The target is a predicted nucleic acid-binding protein containing a PIN domain, from Verrucomicrobiota.

Target sequence: MVYLDTNFLIDALVPGSSQEAQVLQWLTSGESLHVSTLVWGEFLCGPLSSAAEVLARSLFPMAEPLTRTDAEMAARLFNATGRRSKSFADCCIAAVAIRESAQLATSNRSDFLPMTGHGLSLA

Starting minibinder: QEEARREFREFRREVRRERENSDDEELFEALEEFFDALEEYMDSDGEIDDEEFEERLSDKMERVSELSEDRAFMQLFAFIFFQIVREFGIFQ

Co-folded model of the target and the binder:
């Protein structure tokens, strides 16, 4: 299973993007796609066309909630990767993927690379 | 639109190949009914009203979703369907 971060999800809905192609490859190989409730909320905060919203809701009728355990892991990731300003949301996204034993797909790998030494697997 | 028709036919062929390796006749019959309705719409060259098509297709889509528990397959199905819808301007 593959968890998507917000920017990857946005890009996957853009016709002709490399992220669109990657999604098709995963789904064709039987790899399911997932989002956390944090990613889902962030995605809905952007301006969305009706078409993008309809597709996204069809792909993700459910999202994985952030648990207390995930928040604690996110804090560990934050403290272990330099307490970078505005990185806590990324730490939460990574924590859910780690708990789910899933790879994380992101368009901004540099934001998550430091966490790969702490249990995160990048797709 | 020619690209969308090509992708639809490729996906339909793939589903038919998977049917040969499955005993889930009810699911694949529902898929064929969905594909038939979608192909009819694409071949109509806009003669079928978008609202009429949406109603007809919605029931068939729901039937497929009731019969499948394969998350990756249903996501692929939704993704391919939406690419076709986007190319034909449906659900504006």
């Amino acid at each position: 299973m593959v968890y998507l971060d917000t920017n990857f999800l946005i890009d996957a809905l853009v016709p002709g993007s490399s992220q669109e192609a990657q999604v098709l490859q995963w789904l064709t190989s039987g790899e399911s796609l997932h989002v956390s409730t944090l990613v889902w909320g962030e995605f809905l905060c952007g301006p969305l066309s009706s078409a993008a919203e309809v597709l996204a809701r069809s792909l993700f009728p459910m999202a994985e909630p952030l648990t207390r355990t995930d928040a604690e892991m996110a804090a560990r990731l934050f403290n272990a990767t330099g307490r970078r300003s505005k990185s806590f949301a990324d730490c939460c996204i990574a924590a859910v993927a780690i708990r789910e034993s899933a790879q994380l797909a992101t368009s901004n790998r540099s934001d998550f690379l430091p966490m790969t030494g702490h249990g995160l697997s990048l797709a | 639109q020619e690209e969308a028709r090509r992708e639809f036919r490729e996906f339909r062929r793939e589903v038919r190949r998977e049917r040969e390796n499955s005993d889930d006749e009810e699911l694949f019959e529902a898929l064929e009914e969905f594909f038939d309705a979608l192909e009819e719409y694409m071949d109509s060259d806009g003669e079928i009203d978008d609202e009429e098509f949406e109603e007809r297709l919605s029931d068939k889509m729901e039937r497929v979703s009731e019969l499948s528990e394969d998350r990756a397959f249903m996501q692929l199905f939704a993704f391919i369907f939406f690419q076709i819808v986007r190319e034909f301007g449906i659900f504006q």

All structures here are models, and every effect on binding is computed from them rather than measured.

## Mutant 1

What does F79V+Q83R do? Binder Phe79 lies against target Glu20, Val23, Leu24, Leu55 and Leu59, while Gln83 grazes the target's Glu20 and Leu24.

Prediction: Computed binding holds steady, and the starting design remains the parent. Val79 and Arg83 each touch only target Leu24. The contacts do not explain why losing the ring costs so little.

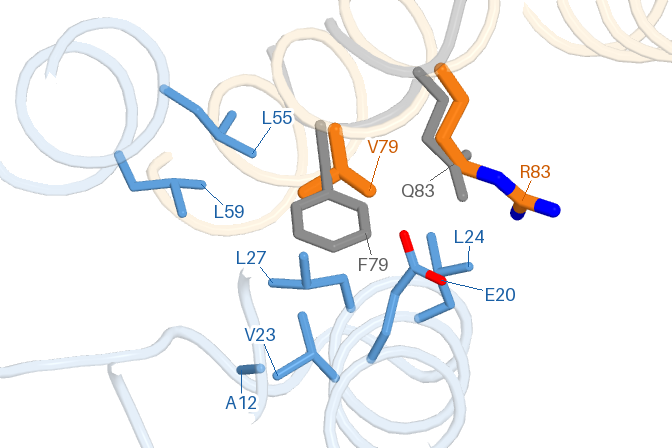
F79V+Q83R near target Glu20, Leu24 and Leu59, with old side chains gray, new ones orange and target residues blue. Only one of the repeated predictions is pictured each time, with dashes for its possible hydrogen bonds; only those that persist from model to model count as bonds in the text.

## Mutant 2

How does R71K+F82Y fare? Binder Arg71 touches target Ser32 and His34 and hydrogen-bonds to the Leu33 backbone. Binder Phe82 meets target Ala51 and Leu55.

Prediction: The mutant is level by the score and is set aside. Lys71 loses the hydrogen bond but keeps the packing, and Tyr82 retains target Leu55. Both substitutes probably preserve enough of the original chemistry.

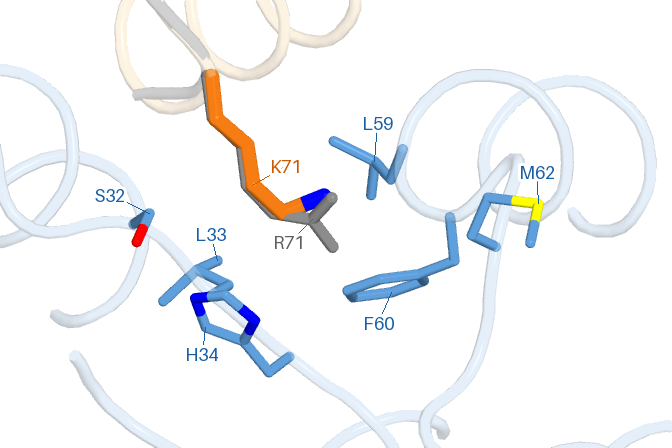
R71K beside target Ser32, Leu33 and His34.

## Mutant 3

Binder Ala72 touches target Gly30 and Ser32, while Asp50 and Met74 have no lasting contact. What follows from D50L+A72T+M74F?

Prediction: Computed binding goes up, making this the parent. Thr72 touches target Leu27 and hydrogen-bonds to the Gly30 backbone, Phe74 reaches target Ser58, and Leu50 makes no contact. Binder Phe79 also gains target Leu27, and binder Phe91 forms a backbone hydrogen bond with target Ala51. Broader contact may explain the shared gain.

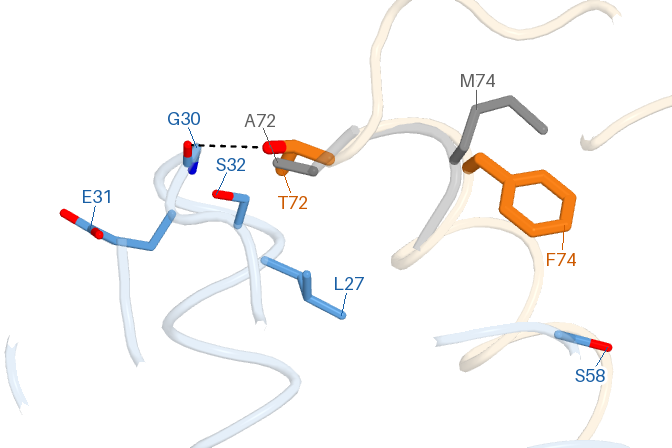
A72T+M74F near target Leu27, Gly30 and Ser58.

## Mutant 4

What about R71F+A78L+R86Y? Binder Arg71 holds target residues 32–34, and Ala78 skims target Leu55, Ser58 and Leu59. Binder Arg86 touches target Pro15, hydrogen-bonds to the Leu13 backbone and forms a salt bridge with Glu20.

Prediction: Computed binding goes down sharply, so the parent stays. The model cannot place this mutant reliably. Trading both arginines for aromatic rings plausibly removes polar anchors, though Leu78 could contribute.

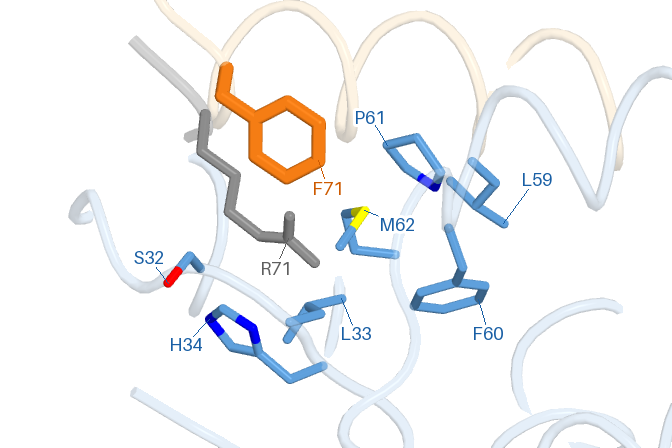
R71F near target Ser32, Leu33 and His34.

## Mutant 5

Binder Phe53 has no stable target contact, and Ala78 only brushes the target's Leu55, Ser58 and Leu59. How does F53V+A78V compare?

Prediction: It is superior by the score and becomes the parent. Val78 settles against target Ser58 and Leu59, perhaps filling space that alanine leaves open, while Val53 makes no contact. Binder Thr72 adds a hydrogen bond to the target's Ser32 backbone, and binder Phe91 loses its packing against target Ala51.

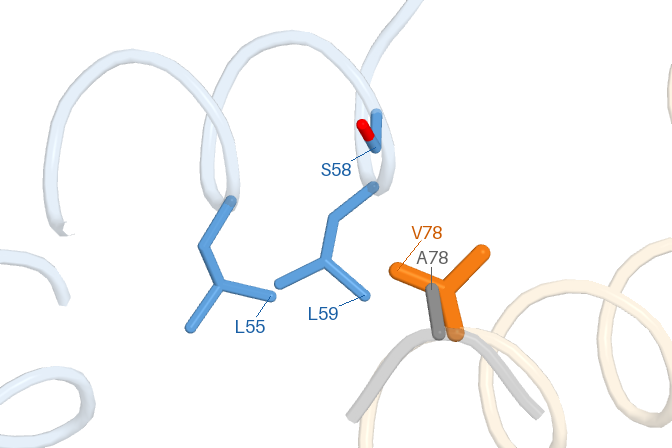
A78V beside target Leu55, Ser58 and Leu59.

## Mutant 6

What happens with E55D+R71Q+L76R+R86G? Binder Glu55 is outside the interface. Arg71 holds target residues 32–34, Leu76 covers target Leu27 and Thr28, and Arg86 meets target Pro15 and Glu20.

Prediction: The mutant is far inferior by the score and is dropped. Gln71 keeps the backbone hydrogen bond but loses target His34, Arg76 loses target Thr28, and Gly86 and Asp55 touch nothing. The missing salt bridge is a likely cause, and glycine may also loosen the helix.

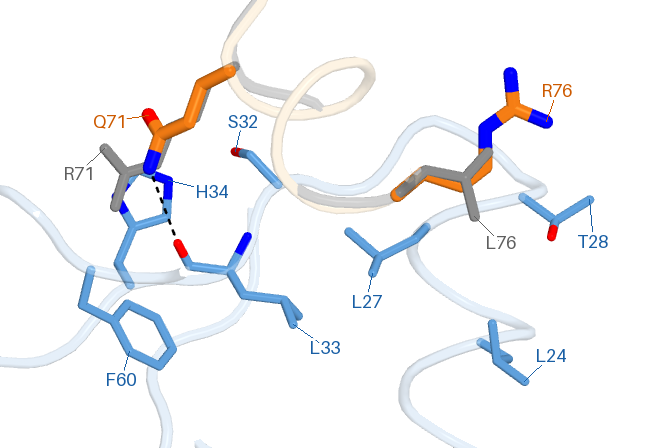
R71Q+L76R near target Leu27, Thr28, Ser32 and His34.

## Mutant 7

Binder Leu76, Val78, Phe79 and Phe82 together cover target Glu20, Val23, Leu24, Leu27, Thr28, Val54, Leu55, Ser58 and Leu59. What does L76R+V78I+F79L+F82H do?

Prediction: Computed binding goes down, and the parent stands. Ile78 keeps valine's contacts, but Arg76 retains only target Leu27, Leu79 only Leu27 and Leu59, and His82 only Leu55. Binder Phe91 also lets go of target Ala51 and Val54. Sparser, more polar packing probably suits this hydrophobic surface poorly.

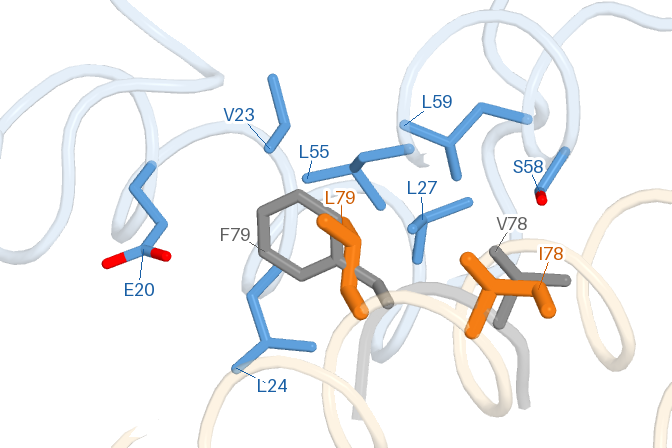
F79L+V78I near target Leu24, Leu27, Ser58 and Leu59.

## Mutant 8

How does K60I+R71Q+F79L+R86D fare? Binder Lys60 makes no contact, Arg71 holds target residues 32–34, Phe79 spans the patch around target Leu24, and Arg86 pairs with target Glu20.

Prediction: A steep drop in computed binding leaves the parent in place. Ile60 makes no contact, Gln71 loses target His34, and Leu79 touches just target Leu24 and Leu55. Asp86 only grazes target Pro15, and its negative charge is probably unwelcome near Glu20.

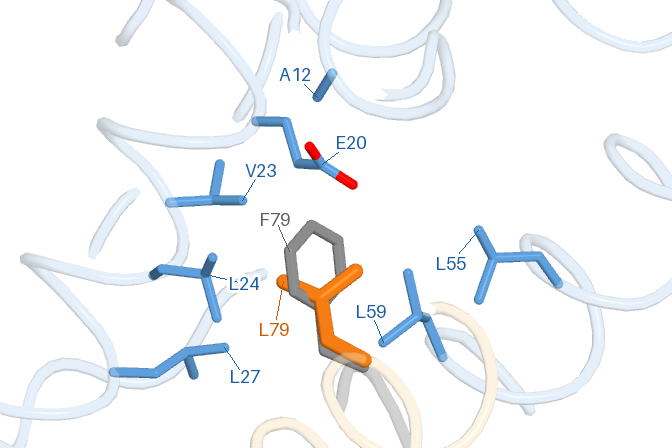
F79L among target Val23, Leu24, Leu55 and Leu59.

## Mutant 9

Binder Thr72 touches target Leu27, Gly30 and Glu31 and hydrogen-bonds to the Gly30 and Ser32 backbones. Binder Phe8, Glu47 and Arg56 lie outside the interface. What comes of F8H+E47D+R56S+T72V?

Prediction: This mutant is superior by the score and takes over as parent. Val72 has no hydroxyl for those bonds but fits against target Leu27, Gly30 and Ser32. The other new residues make no contact, so the source of the gain is unclear.

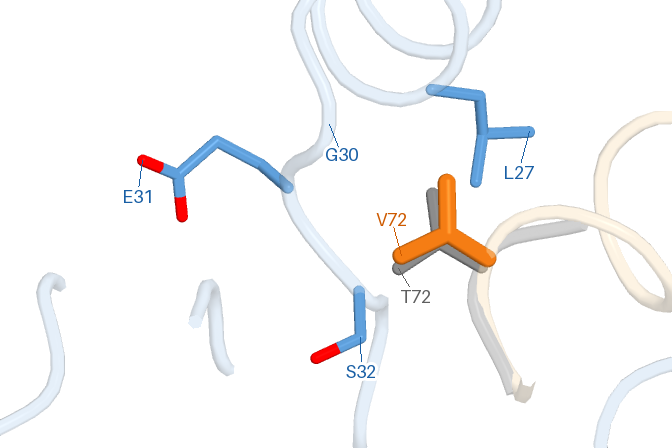
T72V beside target Leu27, Gly30, Glu31 and Ser32.

## Mutant 10

Neither binder Glu14 nor Lys60 has a steady target contact. Does E14V+K60I matter?

Prediction: Computed binding goes down a long way, and the parent is kept. Both positions stay off the target, and binder Arg71 even gains a hydrogen bond to target His34. The contacts offer no explanation, though replacing charged residues with β-branched ones might unsettle the binder's helices.

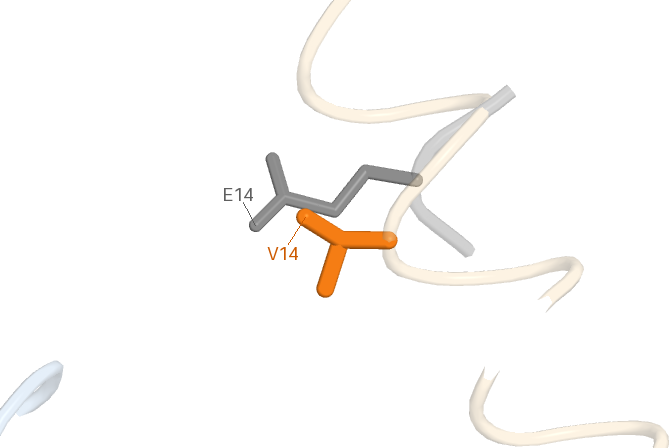
E14V, with no target residue close enough to draw.

## Mutant 11

What does R71N+L76M+R86L+F91Y bring? Binder Arg71 holds target residues 32–34, Leu76 covers target Leu27 and Thr28, and Arg86 meets target Pro15 and Glu20. Binder Phe91, in a loop, touches target Val54 and shares a backbone hydrogen bond with Ala51.

Prediction: It is much inferior by the score and is discarded. The binder shifts: Asn71 and Tyr91 disengage, Leu86 moves to target Leu13, and Met76 keeps leucine's contacts. Losing anchors at both ends of the interface probably permits the slide.

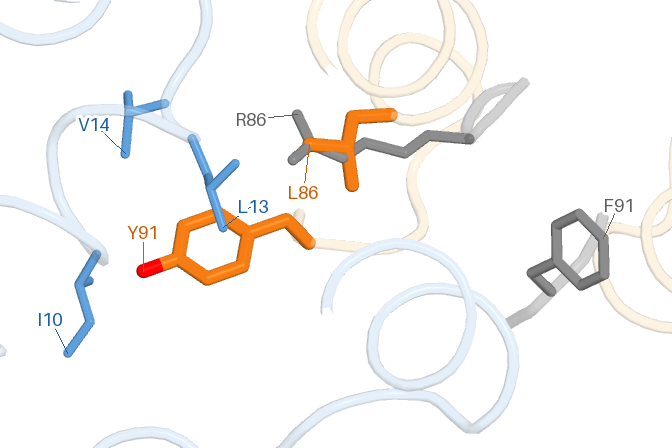
F91Y+R86L near target Ile10, Leu13 and Val14, with the old binder laid onto the new pose.

## Mutant 12

Binder Ile80 grazes target Leu24, Phe82 covers target Val54 and Leu55, Arg86 pairs with target Glu20, and Phe91 holds target Ala51 and Val54. How does I80M+F82Y+R86M+F91L compare?

Prediction: Computed binding goes down heavily, so the parent remains. Met80 makes no contact, Tyr82 swaps target Val54 for Ala51, Leu91 keeps only target Val54, and Met86 just brushes target Ala51. Since Tyr82 is tolerated in mutant 2, the lost salt bridge is a likelier cause.

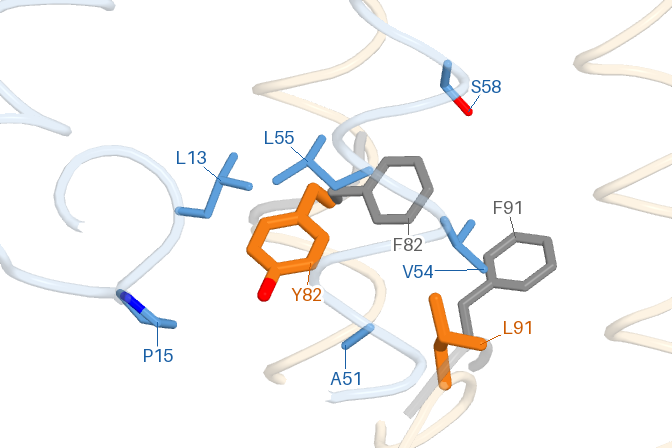
F82Y+F91L near target Ala51, Val54 and Leu55.

## Mutant 13

What about F74N+F91Y? Binder Phe74 now only skims target Ser58, while Phe91 touches target Val54 and hydrogen-bonds to the Ala51 backbone.

Prediction: The pair is inferior by the score and is not kept. Asn74 has no contact, and Tyr91 touches target Ala51 without the hydrogen bond or the Val54 packing. These more polar residues may loosen the hold on that target helix.

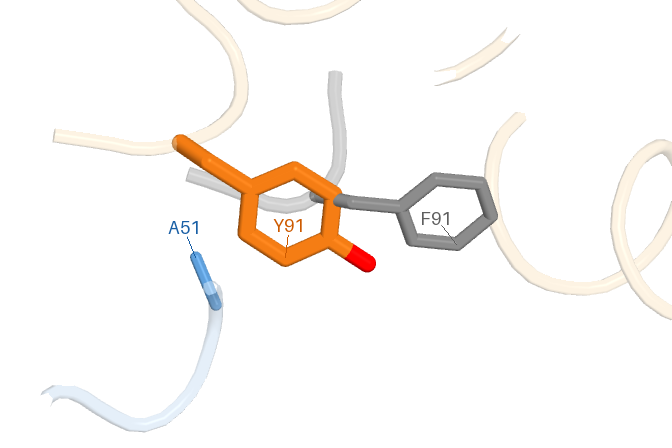
F91Y beside target Ala51, with the old binder laid onto the new pose.

## Mutant 14

Binder Phe11 and Glu66 are off the interface, while Arg86 meets target Pro15 and Glu20. What follows from F11L+E66M+R86D?

Prediction: Computed binding goes down sharply, and the parent carries on. Leu11 and Met66 make no contact, and Asp86 merely skims target Pro15. Although binder Arg71 gains a hydrogen bond to target His34, losing the charge pairing with Glu20 probably outweighs it.

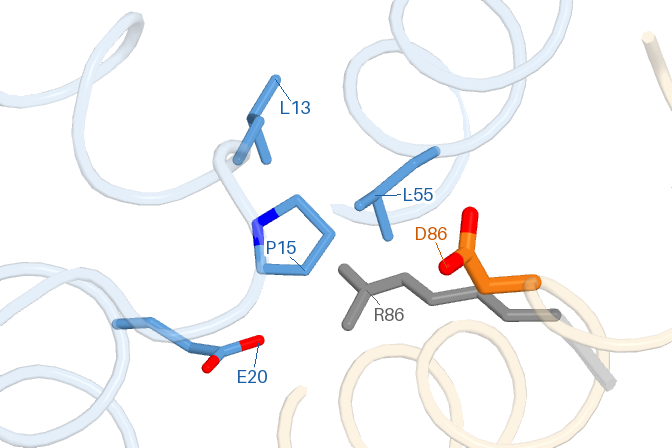
R86D near target Leu13, Pro15 and Glu20.

## Mutant 15

How does M61A+Q75F+F79D+R86W fare? Binder Gln75 touches target Leu27 and hydrogen-bonds to the Leu33 and Leu59 backbones. Met61 grazes target Ser58, Phe79 covers the patch around target Leu24, and Arg86 pairs with target Glu20.

Prediction: Far inferior by the score, it is rejected. The binder docks differently, with Phe75 taking over Phe79's patch, Ala61 on target Leu55 and Trp86 on target Leu13. Asp79 lands near the like-charged target Glu20. The new packing apparently cannot offset this repulsion and the lost polar bonds.

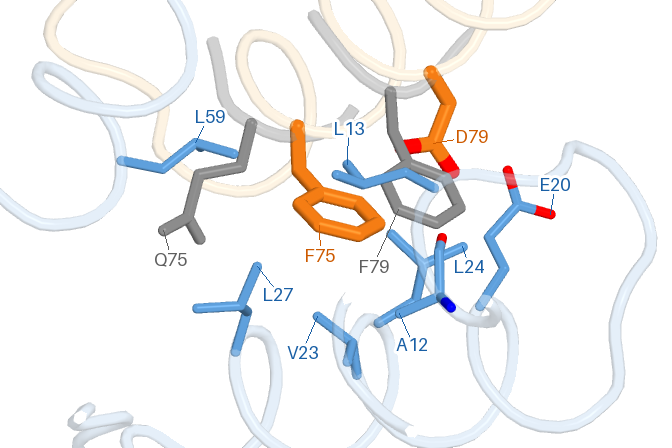
Q75F+F79D near target Glu20, Leu24 and Leu59, with the old binder laid onto the new pose.

## Mutant 16

Binder Met61 brushes target Ser58, and Gln75 sits among target Leu27, Leu33 and Leu59. What does M61I+Q75N do?

Prediction: Computed binding goes down steeply, leaving the parent unchanged. Ile61 still brushes target Ser58, and Asn75 keeps both backbone hydrogen bonds but loses the Leu59 packing. Binder Phe74 gains target Ser58 and Pro61, while Val72 loses target Leu27 and Leu76 loses target Thr28. The shorter amide may keep its bonds at the expense of nearby packing.

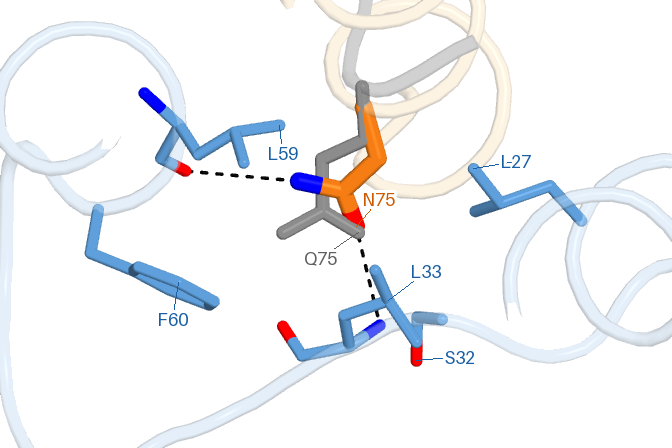
Q75N among target Leu27, Leu33 and Leu59.

## Mutant 17

What happens with R71N+F79M? Binder Arg71 holds target residues 32–34, and Phe79 covers target Glu20, Val23, Leu24 and Leu59.

Prediction: The mutant is greatly inferior by the score, and the parent stays. The binder shifts, with Asn71 losing contact while Met79 retains target Val23, Leu24 and Leu59. Asparagine is probably too short to reach the target loop, as in mutant 11.

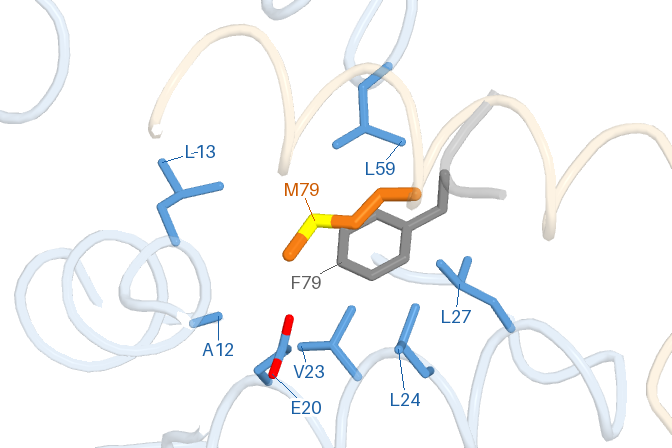
F79M near target Glu20, Val23, Leu24 and Leu59.

## Mutant 18

Binder Val72 touches target Leu27, Gly30 and Ser32, and Val85 has no lasting contact. How does V72T+V85A compare?

Prediction: Computed binding goes up, and this becomes the parent. Thr72 adds target Glu31 and restores hydrogen bonds to the Gly30 and Ser32 backbones, while Ala85 makes no contact. The hydroxyl may help, but mutant 9 improves while removing it, so the companion mutations could matter in both cases.

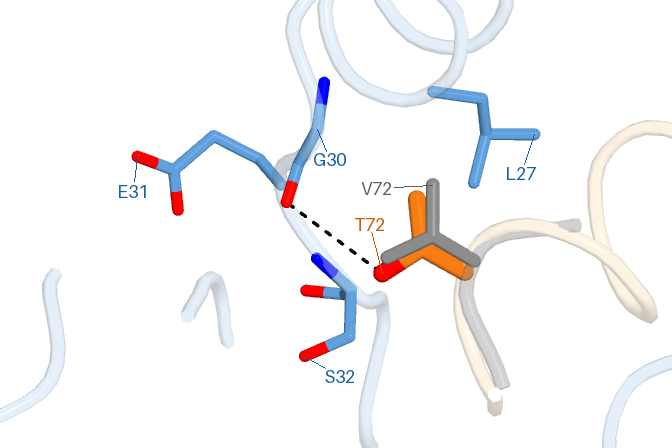
V72T beside target Leu27, Gly30, Glu31 and Ser32.

## What the target wants

Mutant 18 is the best design overall, with a confidently modelled interface and computed binding far above the start. It carries F8H+E47D+D50L+F53V+R56S+A72T+M74F+A78V+V85A.

Final sequence: QEEARREHREFRREVRRERENSDDEELFEALEEFFDALEEYMDSDGDIDLEEVEESLSDKMERVSELSEDRTFFQLFVFIFFQIAREFGIFQ

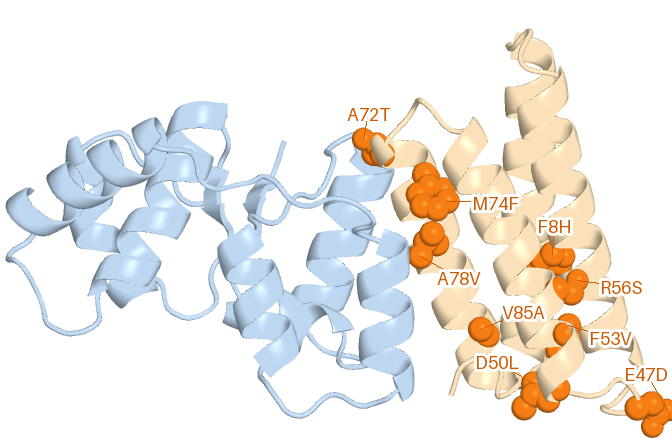
The final complex, with the target pale blue, the binder pale orange and side chains that differ from the start as orange spheres.

The predictions favor a fourth helix with a hydrophobic face and polar anchors. Binder Arg86 pairs with target Glu20, and every mutant replacing it fares much worse, though none changes it alone. Position 71 suits a long, positive side chain, arginine or lysine, against target Ser32 and His34. Binder Gln75 reaches the target's Leu33 and Leu59 backbones, and position 72 suits a small β-branched residue, threonine or valine, beside target Gly30.

For packing, the predictions favor binder Leu76 on target Leu27 and Thr28, Val78 on target Ser58 and Leu59, and phenylalanines at 82 and 91 near target Val54. Binder Phe79 covers the patch around target Leu24, although Val79 is tolerated alongside Arg83.

They argue against acidic residues near target Glu20, shorter side chains at binder positions 71 and 75, and arginine at 76. Even away from the interface, swapping the binder's charged helix residues for hydrophobic ones can carry a large predicted cost.